Designing an antibody against a TraR/DksA family regulator

How can an antibody cover exposed hydrophobic side chains while also accommodating the charges around them? That is the problem posed by this largely helical site on a bacterial TraR/DksA family transcriptional regulator, where phenylalanine and methionine lie among arginines, lysines and glutamates.

Target sequence: MNKEERALLKQKIIDTIQQTREEIRHLEDATQPIAPENAIGRVSRMDAINNKSVSEATLRSAKKKLSNLEAALTKVDLPEFGICVRCKQAIPPARLMFMPQSNRCVRCAER

Starting antibody Fv: VH: EVTLKESGPALVKPTQTLTLTCTFSGFPNFLALGAVGWIRQPPGKALEWLANITSDNNKFYNPSLKNRLTISKDTSKNQVVLTMTNMDPVDTATYYCARVKDLRLDVWGQGTMVTVSS VL: DIQMTQSPSSLSASVGDRVTITCLASEDIYGELAWYQQKPGKAPKLLIYAADILESGVPSRFSGSGSGTDYTLTISSLQPEDFATYYCQQINSYPLTFGGGTKVEIK

The predicted pose of the binder on its target:
């Protein structure tokens, strides 16, 4: 990866962090506790509880993605960045741009 | 099960702007989808990749189309929109949207035929 | 841009034959290759990714191999439903590029 490609990838990581933080903020609003005195009927309350559970799983996934992106940002200038941690082969340039948080090639990610 | 469906005009005049919509279902929100791509195929010819958009709004375009493409998402409607400016008869093709999973195209829409003619 | 060259452009074979389709990349793509099958009037269907990983639900008579610039799709025993056009796609570098296709006709 040359100096220009690394700079583009670094900016992608920064932009993706910003977008992921905004998504987490919205998901945190969607996972607020359901108040017992709300005028929600029994069926509506069960629907709200189910939607909250899906949103909480999505929130956990988004937080893990953010953690991985922040780690990638601290490492992006290092020569070993973009190397699969499992097989030690280079991660393809398109994969790094598409998923800058990834530290594994597609083959190792599916093991 | 993930499904995608393309919609848009069947006929476009030269110089007009084409707007295509990909509507998707089978997951709770766009974050679960990951990414959507657009591909076209002129009649009797090979596939050509056009653009990808990710759930975190990263966009990738085929540079051969000289900035004629704009891809966007509307998460409130479970839609991805492709706009292509200055249409020409050579742009006559079937247009597909597809789910992008680790850059491979694992689920495709049925396609929509767009003819560019005076 | 990475150019993908498929050969042959078309072939005819009998049911039960072993069929081999080749895809050559203009530079190393490190196994980042997908294969698609397209039947007339239908959308393409993913068969193989990462050069040799079979997509779920695809019959085991399909296999992929290769490395570097040279990649191969093999159908070990051609079936009547395998009449289609096959496309490779490299996904190593943007822009993502397809081969020109190989039309397989049943004798």
């Amino acid at each position: 990866m040359n100096k220009e490609e690394r700079a583009l990838l670094k900016q992608k990581i920064i932009d993706t962090i910003q977008q992921t933080r905004e998504e987490i903020r919205h998901l945190e609003d969607a996972t607020q506790p359901i108040a017992p005195e709300n005028a929600i009927g029994r069926v509506s309350r069960m629907d709200a509880i189910n939607n909250k559970s899906v949103s909480e799983a999505t929130l956990r996934s988004a937080k893990k993605k953010l953690s991985n992106l922040e780690a990638a940002l601290t490492k992006v200038d290092l020569p070993e960045f973009g190397i699969c941690v499992r097989c030690k082969q280079a991660i393809p340039p398109a994969r790094l741009m598409f998923m800058p948080q990834s530290n594994r090639c597609v083959r190792c990610a599916e093991r | 099960e993930v499904t995608l469906k393309e919609s848009g005009p069947a006929l476009v005049k030269p110089t007009q702007t084409l707007t295509l919509t990909c509507t998707f279902s089978g997951f709770p929100n766009f974050l679960a989808l990951g990414a959507v791509g657009w591909i076209r195929q002129p009649p009797g010819k090979a596939l050509e990749w056009l653009a990808n958009i990710t759930s975190d709004n990263n966009k990738f375009y085929n540079p051969s189309l000289k900035n004629r493409l704009t891809i966007s998402k509307d998460t409130s409607k479970n839609q991805v929109v492709l706009t292509m400016t200055n249409m020409d008869p050579v742009d006559t093709a079937t247009y597909y949207c597809a789910r992008v999973k680790d850059l491979r195209l694992d689920v495709w829409g049925q396609g929509t035929m767009v003819t560019v003619s005076s | 841009d990475i150019q993908m060259t498929q050969s042959p452009s078309s072939l005819s074979a009998s049911v039960g034959d072993r069929v081999t389709i080749t895809c050559l990349a203009s530079e190393d793509i490190y196994g980042e290759l997908a294969w698609y099958q397209q039947k007339p009037g239908k959308a393409p269907k993913l068969l193989i990714y990462a050069a040799d990983i079979l997509e779920s639900g695809v019959p085991s008579r399909f296999s992929g191999s290769g490395s570097g610039t040279d990649y191969t799709l093999t159908i070990s025993s051609l079936q009547p439903e395998d009449f289609a056009t096959y496309y490779c796609q490299q996904i190593n570098s943007y822009p993502l590029t397809f081969g020109g296709g190989t039309k397989v006709e049943i004798k």

All structures and binding effects here are computed predictions, and none is measured in a laboratory. Numbering runs sequentially along each chain. Antibody residues are marked VH or VL, and all others belong to the target. Each candidate is made from and compared with the parent, the best design so far.

1. What does VL Y94F do in CDR-L3? The modelled interaction stays about the same, and the parent is kept. Either ring rests against target A94 and M97, suggesting that the hydroxyl is dispensable. Elsewhere, VH N52 meets F98 and VH N58 gains a hydrogen bond to K12, without evident benefit.

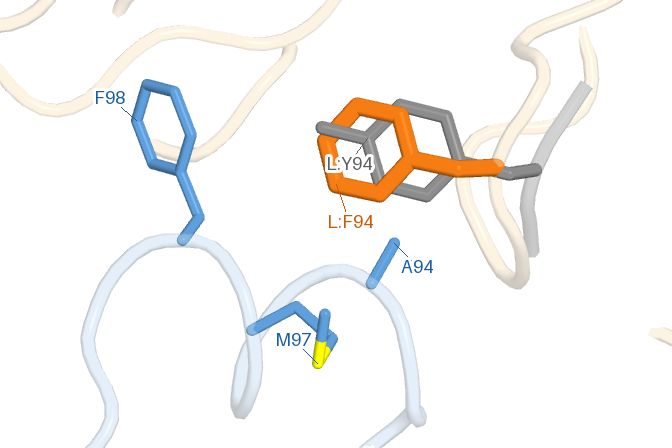
VL Y94F is shown with the old side chain in gray, the new one in orange, and target A94, M97 and F98 in blue. Only one of the repeated predictions is pictured each time, with dashes for its possible hydrogen bonds; only those that persist from model to model count as bonds in the text.

2. How does VH D56H in CDR-H2 fare together with VL Y94M? The modelled interaction gets far weaker, so both are dropped. In the parent, VH D56 forms a salt bridge with K65 and a backbone hydrogen bond to Q19. The candidate cannot be placed reliably on the target, leaving no contacts to explain the loss.

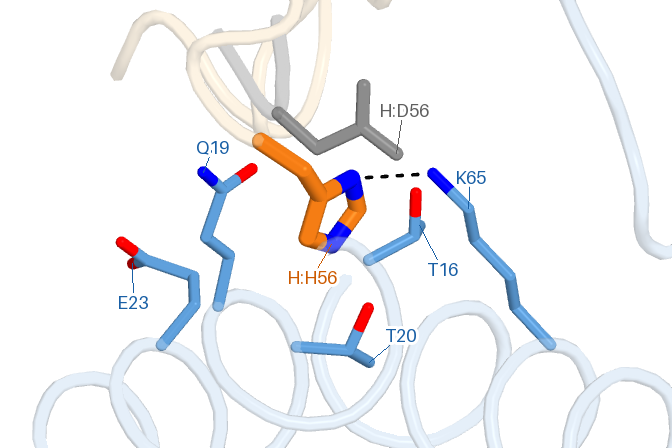
VH D56H is drawn with target Q19, E23 and K65.

3. What about VH D56S alone? It strengthens the modelled interaction and is carried forward. Serine hydrogen-bonds to K65, replacing the salt bridge and the backbone bond to Q19. A small neutral group may suit a spot where the lysine has acidic E23 nearby.

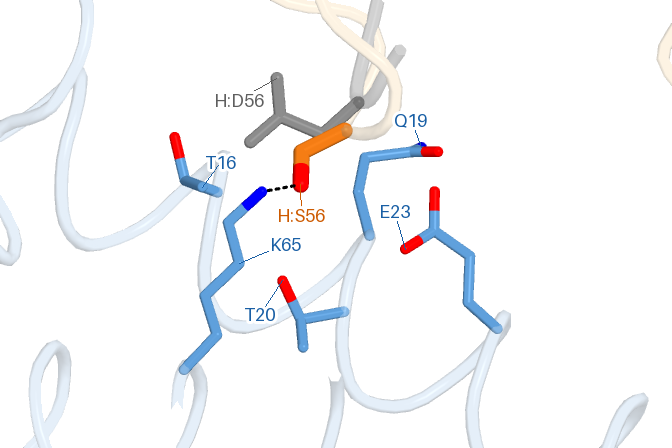
VH D56S appears with target Q19, T20, E23 and K65.

4. What follows from VH T54I in CDR-H2? Predicted binding is much weaker, and threonine stays. It lies against target F98, whereas the isoleucine version has no dependable binding geometry. The larger side chain may crowd the ring, though no contacts confirm this.

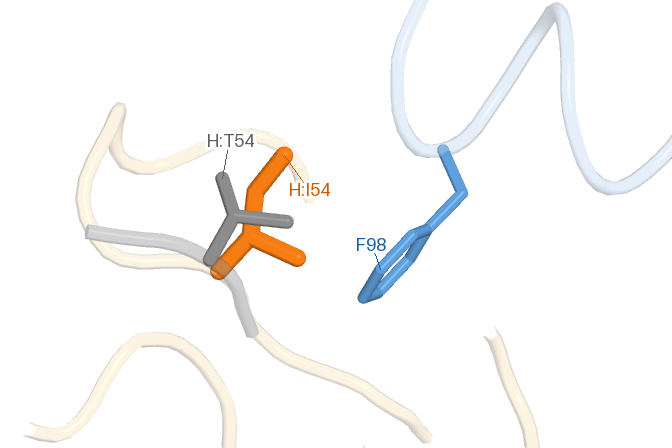
VH T54I is shown with target F98.

5. What happens with VH R104Y in CDR-H3 and VL A50Y in CDR-L2? The modelled interaction weakens, and neither is kept. VH 104 gives up its salt bridge with E110 and only grazes V106. VL 50 leans on R107 in place of a backbone hydrogen bond to it, and framework residue VL Y49 loses its hold on E110. The rings seem poor compensation for these polar links.

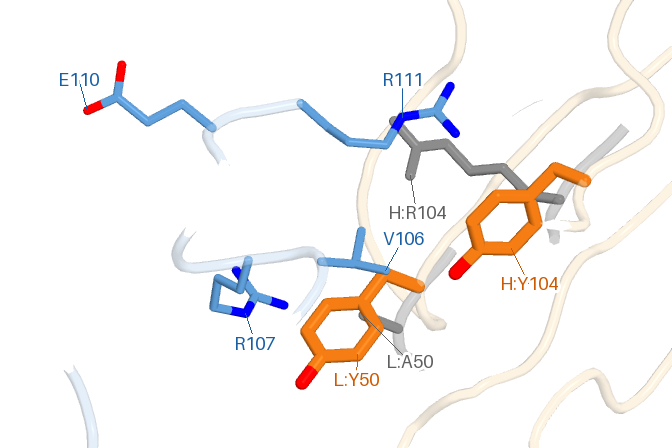
VL A50Y and VH R104Y appear with target V106, R107 and E110.

6. How do VH N29L in CDR-H1 and VL S93F in CDR-L3 behave together? They weaken the modelled interaction sharply and are discarded. In the parent, VH N29 just brushes V54 and T58, as VL S93 does P93 and A94. The candidate's placement is too uncertain to show which hydrophobic replacement matters.

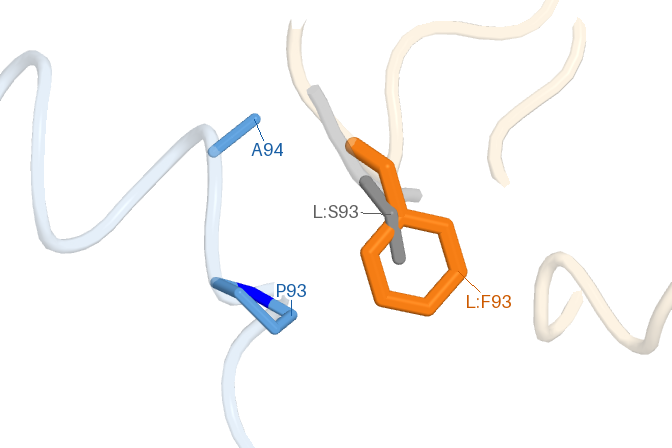
VL S93F is drawn with target P93 and A94.

7. What if VL I91L accompanies VL Y94F in CDR-L3? The modelled interaction gets stronger, and both enter the parent. VL 91 still only skims target A94 and the VL 94 ring still rests on it, while VH S56 gains a hydrogen bond to T20. Local contacts do not explain the gain. Since VL Y94F is neutral in an earlier parent, the leucine or the combination may be responsible.

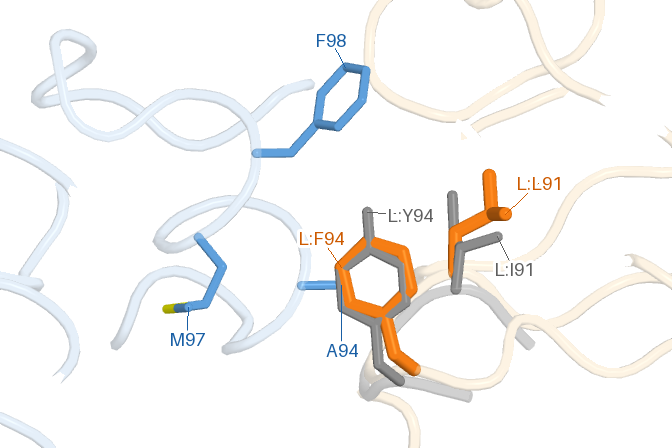
VL I91L and VL Y94F appear with target A94, M97 and F98.

8. What is the effect of VH L31E in CDR-H1? A stronger modelled interaction makes this the new parent. Leucine has no lasting contact, but glutamate lies along E23, H26 and L27 and hydrogen-bonds to H26. VH P28 now meets N51, and hydrogen bonds join VH N29 to target S55 and VH S55 to E23, although VH S56 releases T20. The glutamate may anchor the loop and help its neighbours engage.

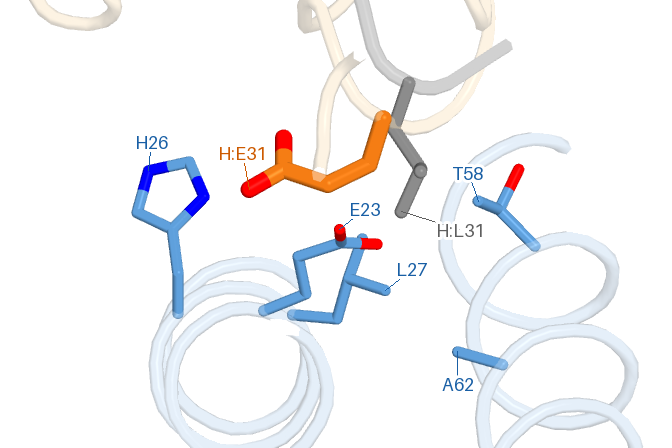
VH L31E is shown with target E23, H26 and L27.

9. Where does VL N92Y in CDR-L3 lead? Predicted binding is essentially unchanged, so asparagine remains. Tyrosine adds contact with target P92 and P93 and keeps the backbone-to-backbone hydrogen bond with A94. That bond, available to either residue, may be what counts here.

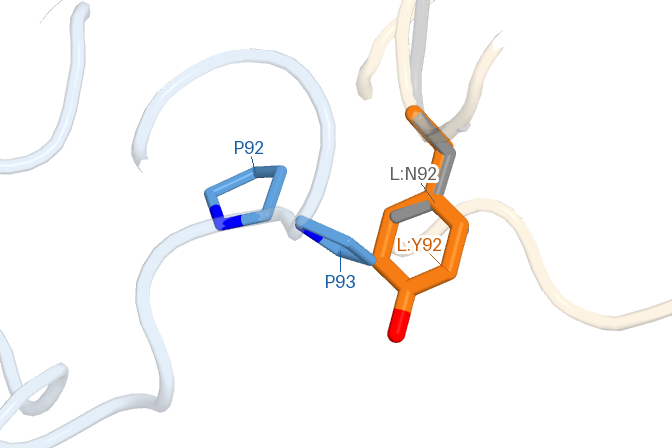
VL N92Y is drawn with target P92 and P93.

10. What comes of pairing VH R104N with VL F94L? The modelled interaction becomes far weaker, and the parent stands. VH N104 loses the E110 salt bridge and finds no steady partner, VL L94 still touches A94, and VH N58 leaves K12. As in candidate 5, losing the arginine is a plausible cause, but neither candidate isolates it.

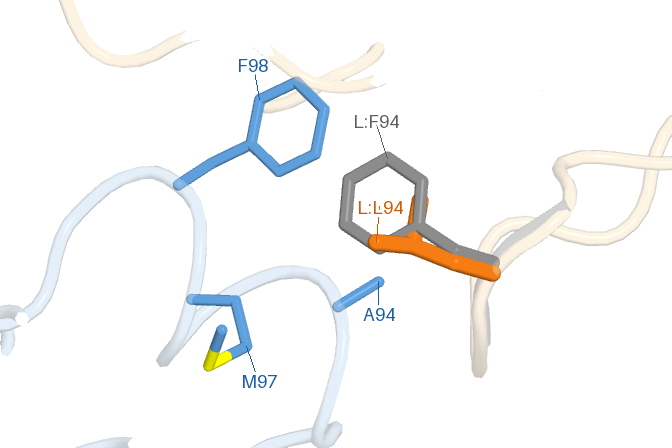
VL F94L appears with target A94, M97 and F98.

11. How does VH N58E fare in CDR-H2? It weakens the modelled interaction and is set aside. Simple contact with K12 becomes a salt bridge, while VH N57 loses touch with Q19. The new ion pair may not repay the cost of removing water from its charges and disturbing the loop.

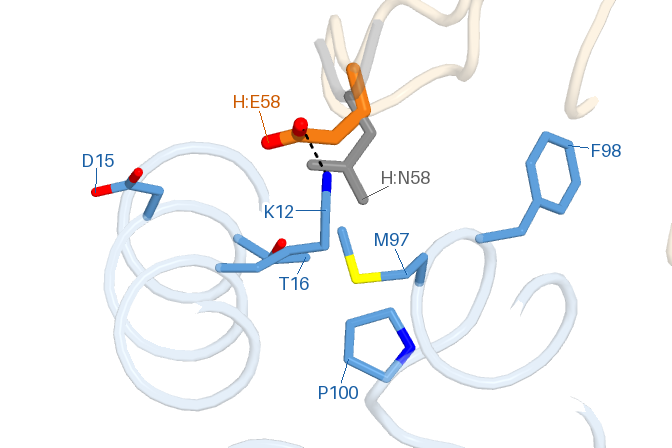
VH N58E is shown with target K12, D15 and T16.

12. What does VH F60I change in CDR-H2? The modelled interaction holds about level, and the parent is retained. Isoleucine keeps the contacts with M97 and F98 but loses K12. Meanwhile VL F94 reaches M97 and F98, and VH N58 hydrogen-bonds to the F98 backbone, perhaps compensating for the smaller side chain.

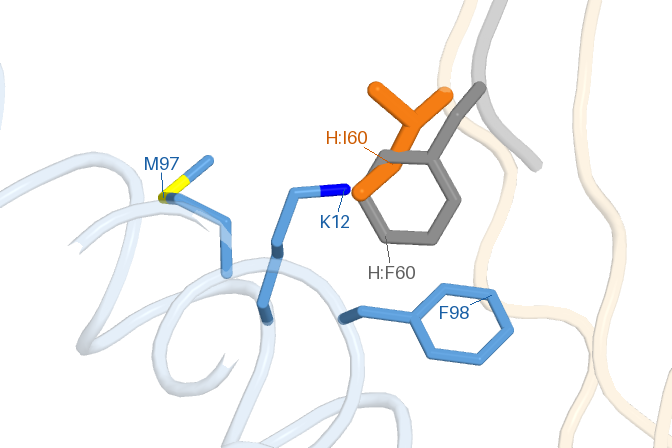
VH F60I is drawn with target K12, M97 and F98.

13. And VH D102F in CDR-H3? The result is a far weaker modelled interaction, so aspartate stays. It forms a salt bridge with R95 and touches M99 and V106, despite sitting near the like charge of E110. Phenylalanine lies against R95, V106 and E110, while VH N58 loses its packing with K12, and VL Y49 with E110. The salt bridge seems worth more than relief from repulsion.

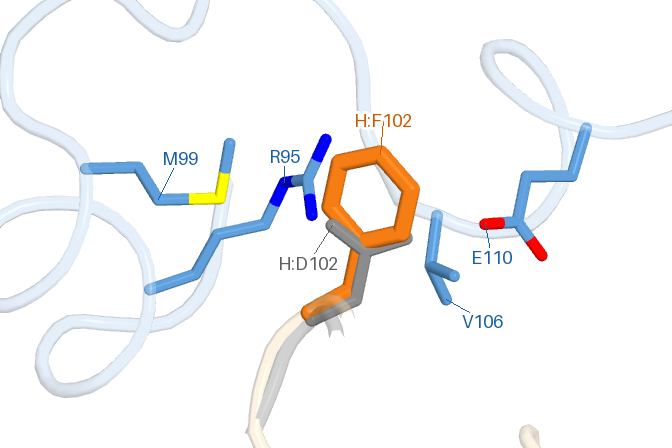
VH D102F appears with target R95, M99, V106 and E110.

14. What happens when VH N29Q joins VH N58W? Predicted binding weakens, and neither is adopted. Tryptophan spreads beyond K12 to residues including L9, I13 and M97, and hydrogen-bonds to T16. However, glutamine loses the bond to target S55, VH P28 leaves N51 and V54, and VH E31 leaves E23. The CDR-H1 losses may outweigh the added packing, though the mutations' effects cannot be separated.

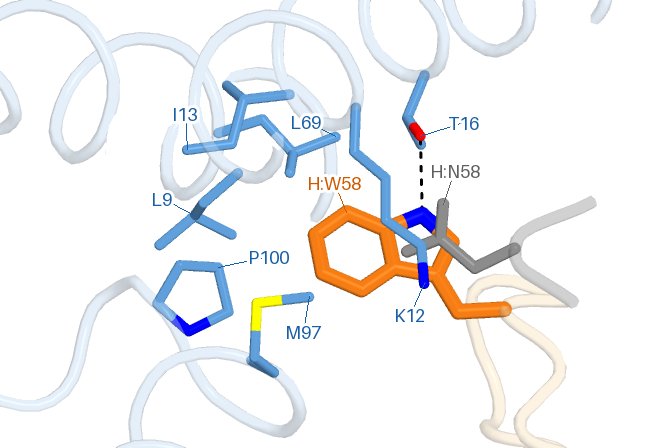
VH N58W is shown with target L9, K12, I13, T16 and M97.

15. What does VH N29D do by itself? The modelled interaction gets weaker, and asparagine is kept. Aspartate loses the hydrogen bond to target S55 and merely grazes T58. Also gone are the VH E31 bond to H26 and the contacts of VH P28 with N51 and VH A32 with T58. Together with the other replacements here, this suggests that a short neutral amide helps seat the loop.

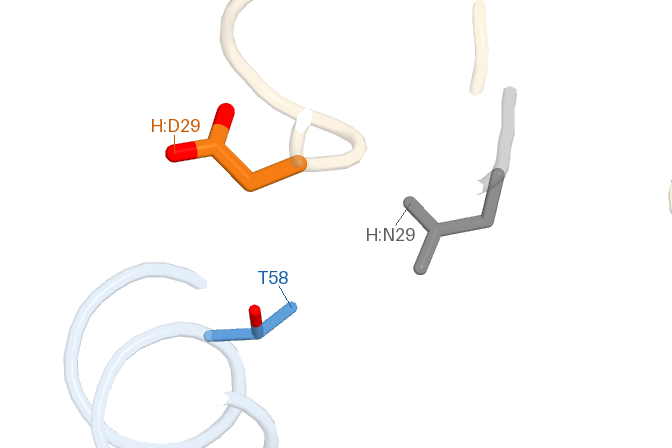
VH N29D is drawn with target T58, with the old binder laid onto the new pose.

16. How do VH A35V in CDR-H1 and VL S93Y fare together? They make the modelled interaction much weaker and are rejected. In the parent, VH A35 sits against F98 and VL S93 lightly touches A94. Extra bulk at either position could obstruct the fit, but no trustworthy arrangement of the complex emerges to show it.

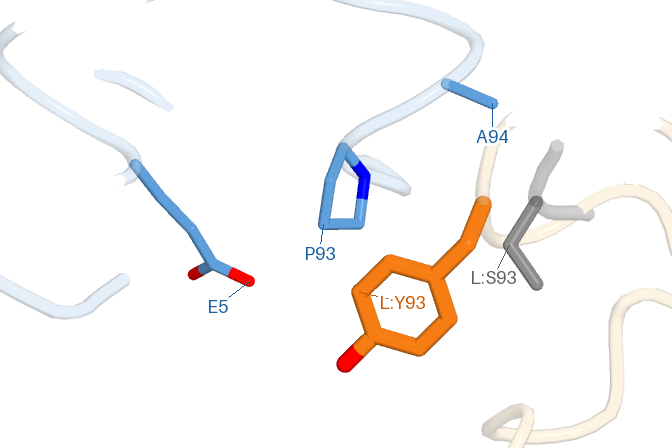
VL S93Y appears with target E5, P93 and A94.

Which design is best overall? It is candidate 8, carrying VH L31E, VH D56S, VL I91L and VL Y94F. Its modelled interaction is far stronger than that of the starting design, and its interface is predicted with confidence.

Final sequences: VH: EVTLKESGPALVKPTQTLTLTCTFSGFPNFEALGAVGWIRQPPGKALEWLANITSSNNKFYNPSLKNRLTISKDTSKNQVVLTMTNMDPVDTATYYCARVKDLRLDVWGQGTMVTVSS VL: DIQMTQSPSSLSASVGDRVTITCLASEDIYGELAWYQQKPGKAPKLLIYAADILESGVPSRFSGSGSGTDYTLTISSLQPEDFATYYCQQLNSFPLTFGGGTKVEIK

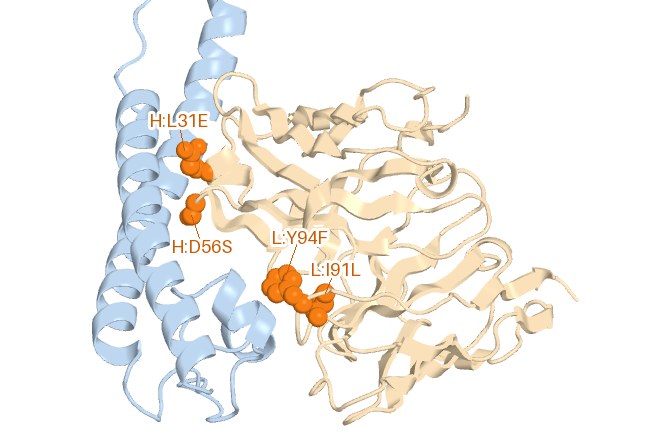
The final complex shows the target in pale blue and the antibody in pale orange, with mutated side chains as orange spheres.

What does this target want from a binder? The predictions favor close packing around target F98, supplied by VH A35, VH N52, VH T54, VH F60, VH V100 and VH L103, with isoleucine tolerated at VH 60. Beside this patch they favor complementary charges: VH D102 for R95, VH R104 for E110 and VL D52 for R107. Target A94 takes a backbone hydrogen bond from VL 92 and contact from an aromatic ring at VL 94. Further along the site, the preferred side chains are polar: glutamate at VH 31 for H26, serine at VH 56 for E23 and K65, and asparagine at VH 29 for target S55 and at VH 58 for K12.

The predictions argue against adding bulk around F98, giving up the CDR-H3 charges, or making VH 29 or VH 58 acidic. Large rings at VL 93 are also suspect, although they appear only in paired mutations. A new contact is worth judging by what the neighbouring loops must give up to make it.